A helical surface that mixes exposed hydrocarbon with charge poses an awkward problem: a binder has to cover the greasy side chains without stranding the polar groups between them. The site here, on a DUF2508 family protein from Eubacteriales, was of that kind, and the binder was a nanobody. All the structures and effects on binding described here came from computational prediction, not from laboratory measurement.

Target sequence: MHLPLEGIAGTVSKIYHQILNVPYPQTEDEKLISSIKAAHSDWQRAEAMFHEVIDPDLIDYTIYDVLARKAKYTYLLKLAKSKGLDLDHKETASHG

Starting nanobody: EVQLVESGGGLVQAGGSLRLSCVASGITLSEFYTAWYRQPPGNERDWVATIAFSLTAYADSVKGRFTVSRDNAKNTLYLQMNSLEPEDTATYYCWDKVNDIWGQGTLVTVSS

Predicted starting complex, target first:
């Protein structure tokens, strides 16, 4: 098989999967970006929980939850930067 | 001896500012959860503000006017109080949840 359009092989692959109704596999970089978005959302939700919790038996849990979610997000950002990924400001700039 | 000591209270006119300090001795203030409470004359002790690691929370009545902070090197919890109102008149206490220890309080009186 030959395609003189080497730079668009990924686009052709996406169309192929859509036509055959099969899942389009994600690259490792795409999986990482998706994980960063999820981790960011989880961290924001945990902070909201901390601000709303009244039950003294749950306060400790919410603090540890925020710290864990923040640590995961920070790690994934560092991993992405170490791989040279250019993260869109939209995904990372909303926090803050 | 293990204790928390509040300071910085006093008489101030409405609209003024004060900064309260809570210095721990005999223990290290926990980073996990420390808070300011206040007891208005003749009333129960009410929660004011909390700091837990980098997280802060405030009672609705003080949001935007008060800021809680801590300086680990000085083993000190702070409460910056701006735009003070007569309703802020109270004895202010600090609390370390992990060690379950309270300070003896510092009186803040806000005159109109």
């Amino acid at each position: 098989m030959h395609l003189p359009l080497e730079g668009i092989a990924g686009t052709v692959s996406k169309i192929y999967h859509q036509i055959l109704n099969v899942p389009y596999p994600q690259t490792e970089d795409e999986k990482l970006i998706s994980s960063i978005k999820a981790a960011h959302s989880d961290w924001q939700r945990a902070e909201a929980m901390f601000h709303e919790v009244i039950d003294p038996d749950l306060i400790d849990y919410t603090i540890y939850d925020v710290l864990a979610r923040k640590a995961k997000y920070t790690y994934l950002l560092k991993l992405a930067k170490s791989k040279g990924l250019d993260l869109d400001h939209k995904e990372t700039a909303s926090h803050g | 001896e293990v204790q928390l000591v509040e300071s910085g209270g006093g008489l101030v006119q409405a609209g003024g500012s004060l900064r309260l300090s809570c210095v721990a001795s005999g223990i290290t203030l926990s980073e996990f959860y420390t808070a300011w409470y206040r007891q208005p004359p003749g009333n129960e002790r009410d929660w004011v503000a909390t700091i837990a690691f980098s997280l802060t929370a405030y009672a609705d009545s003080v949001k935007g006017r008060f800021t809680v902070s801590r300086d680990n090197a000085k083993n000190t919890l702070y409460l910056q109080m701006n735009s003070l109102e007569p309703e802020d008149t109270a004895t202010y206490y600090c609390w370390d949840k992990v060690n379950d220890i309270w300070g003896q309080g510092t009186l803040v009186t806000v005159s109109s």

Residues are numbered sequentially along each chain, without an antibody numbering scheme. Mutations were always in the binder, and each round built on the best design so far, the parent.

## Round 1: A57K

The first mutation was A57K in CDR2, where the alanine only grazed the target's F50 and H51. Predicted binding rose, and the variant became the parent.

The lysine packed against both residues and hydrogen-bonded to the target backbone at F50 and V53. Its length probably let it lay hydrocarbon along the rings while offering its amine to carbonyls that alanine could not reach.

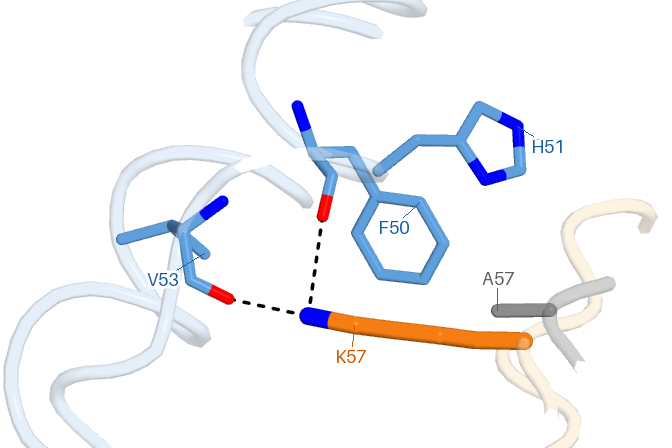
A57K beside the target's F50, H51 and V53, with the old side chain gray, the new one orange and target residues blue. Here and below, any dashes link polar atoms that lie close in one sampled model; the description keeps to bonds found in a majority of the models.

## Round 2: L55Y/K57V

L55Y/K57V replaced a CDR2 leucine that rested on the target's E47, F50 and V66, along with the new lysine. The parent was predicted to be much the better binder and was kept.

The variant had no reliable docked structure. Valine cannot make the lysine's side-chain hydrogen bonds, and tyrosine may have been too bulky, but the two effects could not be separated.

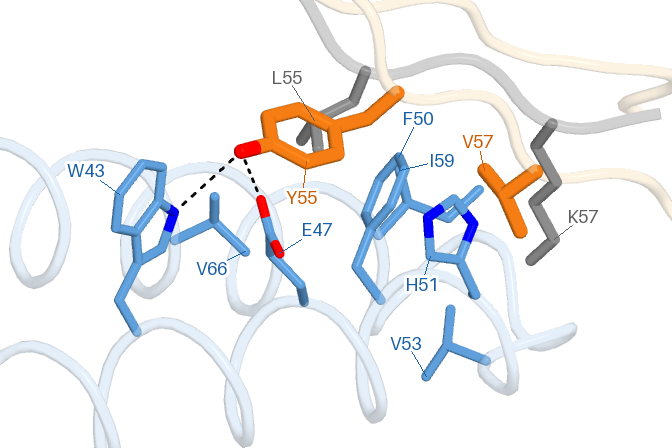
L55Y/K57V with the target's E47, F50, H51, V53 and V66.

## Round 3: F32E/Y33R

F32E/Y33R exchanged two CDR1 aromatics for charged residues. The phenylalanine had lain against the target's D60, I63 and Y64, and the tyrosine against its I59. Modelled affinity increased, and both mutations were carried forward.

E32 packed on the target's Y64 and hydrogen-bonded to it, while R33 stretched over I59 and I63 and formed a salt bridge with D60. The binder's L55 also gained the target's I63 and lost E47. The pair plausibly suited this mixed patch by satisfying polar groups while still covering the isoleucines, though neither mutation was tested alone.

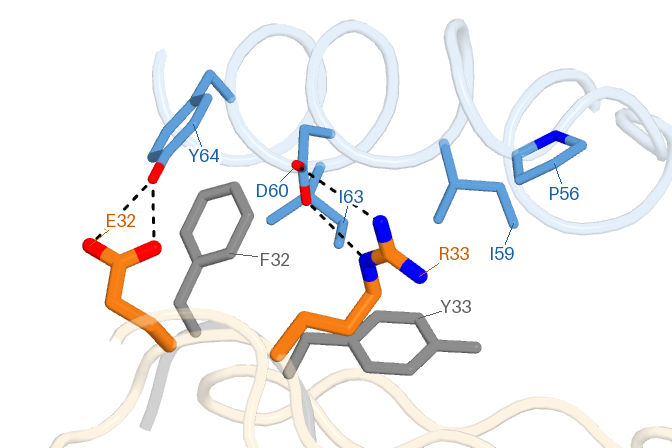
F32E/Y33R with the target's I59, D60, I63 and Y64.

## Round 4: R33S/K57M

R33S/K57M changed the arginine paired with the target's D60 and the lysine bonded to its backbone at F50 and V53. This hurt predicted binding badly, and the parent stayed.

No trustworthy complex emerged. Serine is too short to stand in for arginine, and methionine has roughly lysine's length without its amine, so polar anchors were presumably lost in both loops.

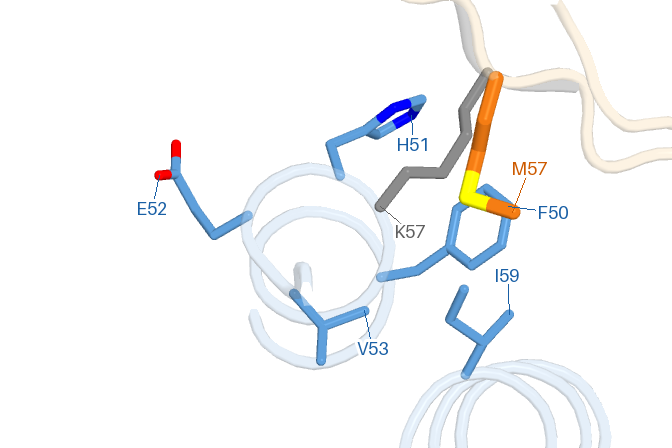
K57M laid onto the earlier design's pose, near the target's F50, H51 and V53.

## Round 5: E32Y/K97Q

E32Y/K97Q altered the glutamate bonded to the target's Y64 and a CDR3 lysine that formed a salt bridge with its D60. With these introduced, binding was expected to weaken sharply, so neither was kept.

The variant's placement was uncertain. Glutamine lacks the charge that complemented the aspartate, a reasonable suspect, but the tyrosine could equally have contributed.

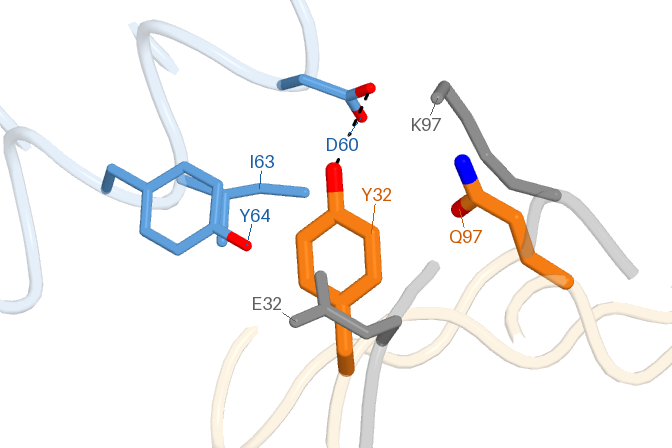
E32Y/K97Q with the target's D60, I63 and Y64.

## Round 6: A52F

A52F enlarged a CDR2 alanine whose methyl group touched the target's I63. The prediction classed it as strongly affinity-lowering, and alanine was retained.

There was no dependable pose to inspect, but this time a single mutation was responsible. I would infer that the alanine already filled the available space, leaving none for a ring.

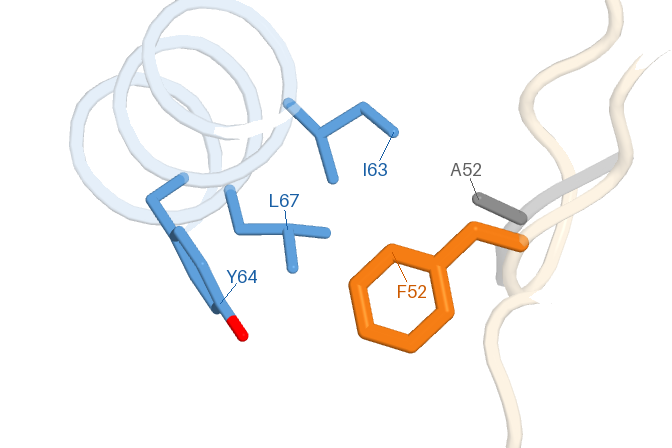
A52F with the target's I63, Y64 and L67.

## Round 7: E32F/A52G

E32F/A52G restored the original phenylalanine in place of the glutamate on the target's Y64, and removed the methyl that met its I63. Computed binding dropped steeply, leaving the parent in place.

The variant could not be docked with confidence. Phenylalanine cannot keep the glutamate's hydrogen bond, while glycine gives up packing and may loosen the loop. Since earlier designs had accommodated F32, the ring was not necessarily at fault.

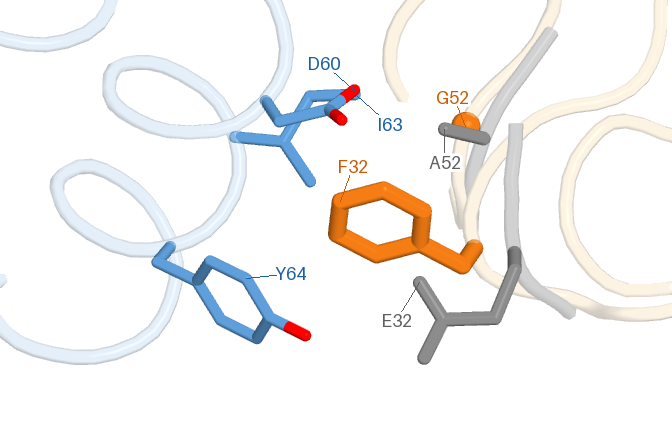
E32F/A52G with the target's D60, I63 and Y64.

## Round 8: R33L/K57A

R33L/K57A replaced the arginine spanning the target's I59, D60 and I63, and reverted the lysine at its F50, H51 and V53. The parent remained by far the stronger predicted binder.

No convincing binding mode was found. The reversion undid the mutation favored in round 1, and leucine, although suited to isoleucine neighbors, has no charge to offer an aspartate.

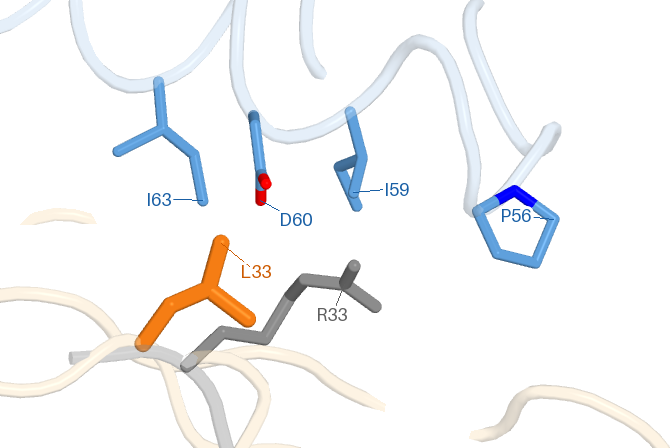
R33L with the target's P56, I59, D60 and I63.

## Round 9: A52V

A52V added two methyl groups to the alanine touching the target's I63. Predicted affinity fell far below the parent's, and the mutation was discarded.

This complex too was poorly defined. Taken with A52F, the result suggested a position so tight that even a small branched side chain disturbed either the interface or the loop itself.

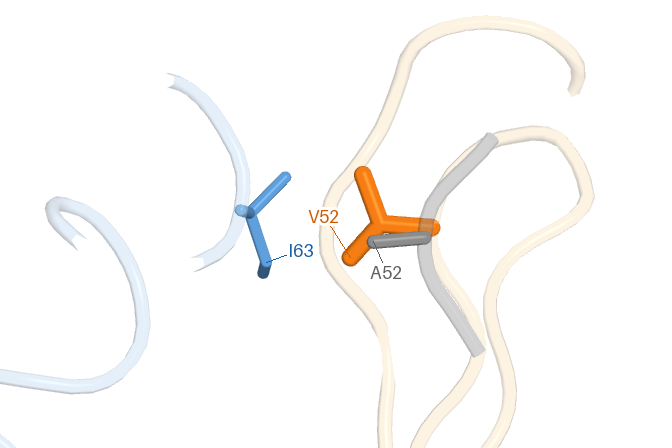
A52V laid onto the earlier design's pose, beside the target's I63.

## Round 10: F53Y/S54Y

F53Y/S54Y changed neighbors in CDR2. The phenylalanine had packed on the target's I63, Y64 and L67, whereas the serine just brushed its K70. The change helped predicted binding greatly, and this variant became the parent.

Y53 kept the target's I63 and L67 but no longer touched Y64. Y54 lay against the target's E47, V66 and K70 and hydrogen-bonded to W43 and E47. Tyrosine suits such a spot, with a ring to cover hydrocarbon and a hydroxyl that can both donate and accept. The new contacts pointed to Y54 as the main contributor, although it was never introduced alone.

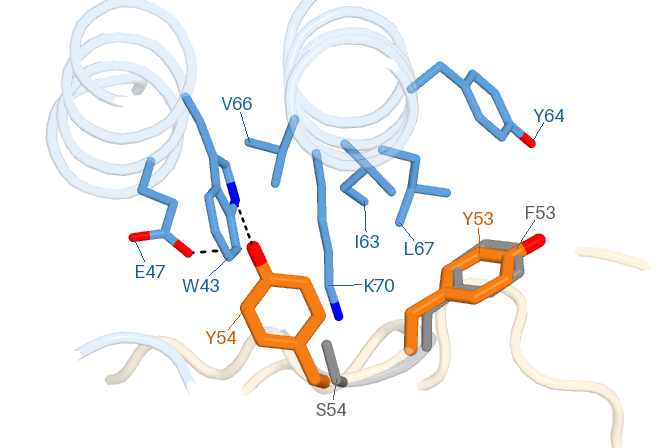
F53Y/S54Y with the target's W43, E47, I63, V66, L67 and K70.

## Round 11: R33L/K57P

R33L/K57P removed the arginine that met the target's I59, D60 and I63, and the lysine that packed on its F50 and bonded to the nearby backbone. Binding was predicted to weaken severely, so the parent stood.

The modelling settled on no credible arrangement. Neither replacement can supply the lost polar interactions, and proline may also have distorted the binder's backbone.

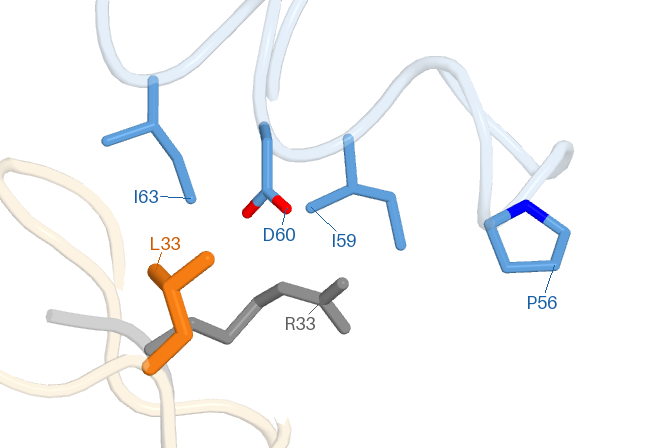
R33L laid onto the earlier design's pose, with the target's I59, D60 and I63.

## Round 12: Y53N/Y54R

Y53N/Y54R replaced both CDR2 tyrosines, one lying on the target's I63 and L67, the other among its W43, E47, V66 and K70. The computed effect was strongly affinity-lowering, and the tyrosines stayed.

The pose was unreliable. Asparagine is a poor cover for aliphatic side chains, and arginine, though it might pair with the target's E47, would also sit near K70. Losing both rings probably cost too much packing.

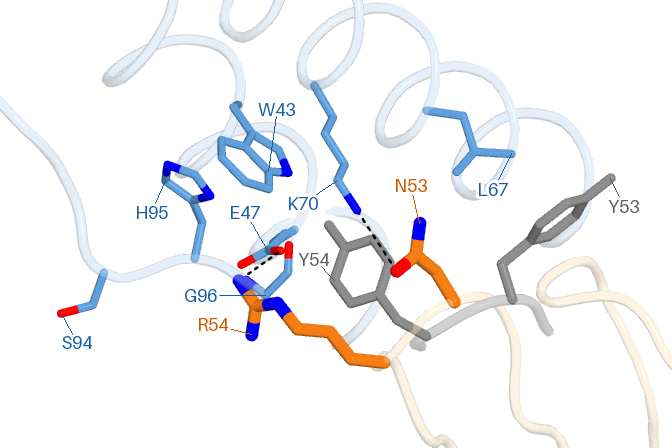
Y53N/Y54R with the target's W43, E47, L67 and K70.

## Round 13: R33K/Y53F

R33K/Y53F made conservative swaps at the arginine on the target's I59, D60 and I63 and the tyrosine on its I63 and L67. Predicted binding dropped, clearly though less drastically than in the preceding round, and the parent was kept.

F53 held the same contacts as the tyrosine. K33 preserved the salt bridge but lost both isoleucines, while the binder's K57 picked up the target's I59 and a backbone hydrogen bond at H51. This suggested that arginine supplied useful packing as well as charge, although the missing tyrosine hydroxyl may also have mattered.

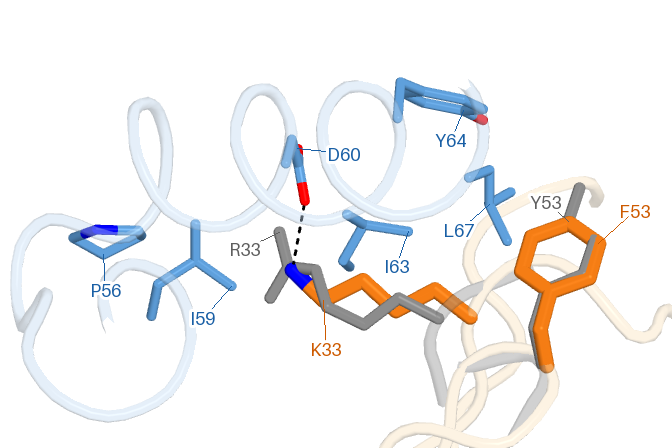
R33K/Y53F with the target's I59, D60, I63 and L67.

## Round 14: R33L/Y54D

R33L/Y54D exchanged the arginine paired with the target's D60 and the tyrosine bonded to its W43 and E47. The parent far outperformed this variant in predicted binding and remained in place.

No well-defined complex resulted. Besides the loss of the arginine's charge and the tyrosine's ring, an aspartate near the target's E47 would probably be repelled.

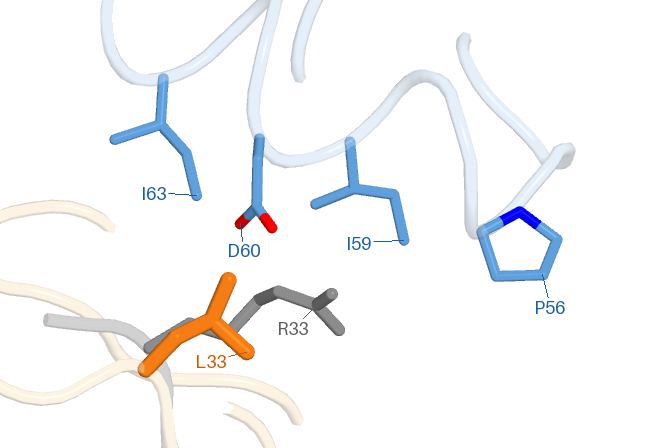
R33L laid onto the earlier design's pose, near the target's P56, I59, D60 and I63.

## Round 15: R33L/K57A

R33L/K57A was applied again, now to the parent carrying Y53 and Y54, removing the side chains bonded to the target's D60 and to its backbone at F50 and V53. Modelled affinity decreased greatly, and the pair was dropped.

This time the contacts could be read. L33 touched only the target's I59 and A57 only its F50, and the binder's E32 no longer packed on the target's Y64. Residual hydrophobic contact apparently could not compensate for the missing salt bridge and hydrogen bonds.

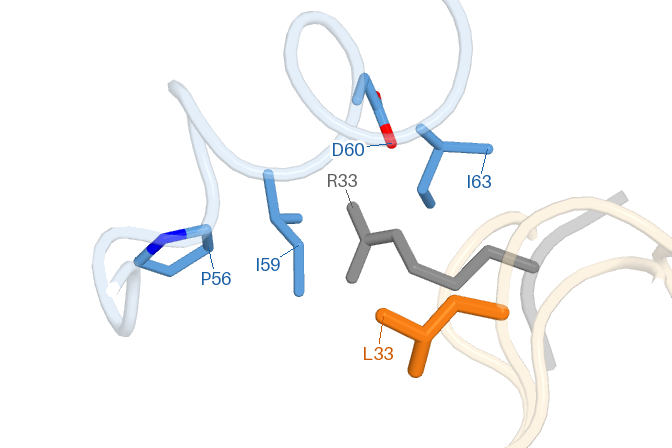
R33L beside the target's I59, D60 and I63.

## Round 16: L55F

L55F put a ring in place of the leucine nestled against the target's F50, I63 and V66. It hurt predicted binding heavily and was not adopted.

F55 kept those contacts and added the target's L67, and the binder's K57 gained a backbone hydrogen bond to the target's H51. However, R33 came away from the target's I59 and I63, and A52 from I63. The larger side chain seemed to prop the surfaces apart, consistent with round 2, which also placed a ring here.

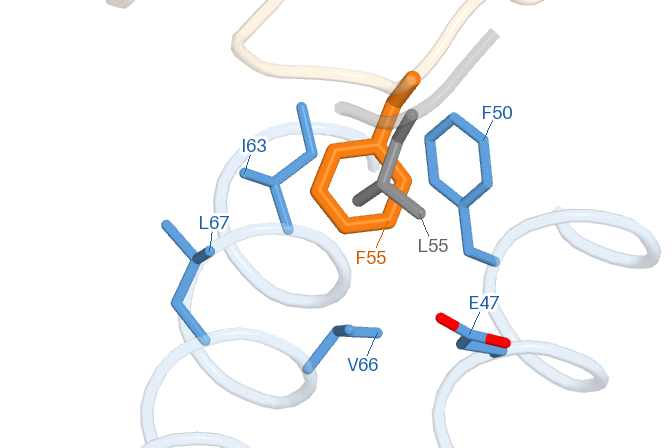
L55F with the target's F50, I63, V66 and L67.

## What this target wants

The best design came from round 10 and carried F32E/Y33R/F53Y/S54Y/A57K. Its interface was confidently modelled, and it was predicted to bind far better than the starting nanobody.

Final sequence: EVQLVESGGGLVQAGGSLRLSCVASGITLSEERTAWYRQPPGNERDWVATIAYYLTKYADSVKGRFTVSRDNAKNTLYLQMNSLEPEDTATYYCWDKVNDIWGQGTLVTVSS

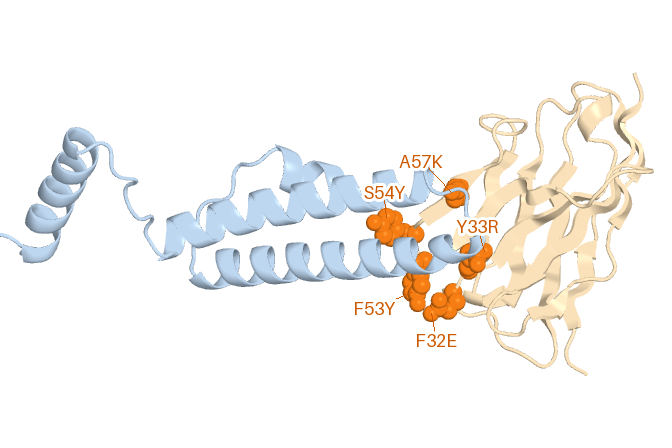
The final complex, with the target pale blue, the binder pale orange and the side chains that differ from the start as orange spheres.

The predictions favored a closely fitted hydrophobic center in CDR2: the binder's small A52 against the target's I63, an aromatic at binder position 53 over I63 and L67, and L55 against the target's F50, I63 and V66.

Around it, they favored side chains that both pack and make polar bonds. The binder's Y54 engaged the target's W43 and E47, and its K57 reached the target backbone at F50 and V53. The binder's E32 met the target's Y64, while R33 and K97 both paired with its D60, the arginine also covering the isoleucines. Of these, only K57 was tested in isolation.

The predictions argued most directly against extra bulk at binder positions 52 and 55 and, through combined mutations, against stripping the basic side chains from 33, 57 and 97 or the rings from 53 and 54.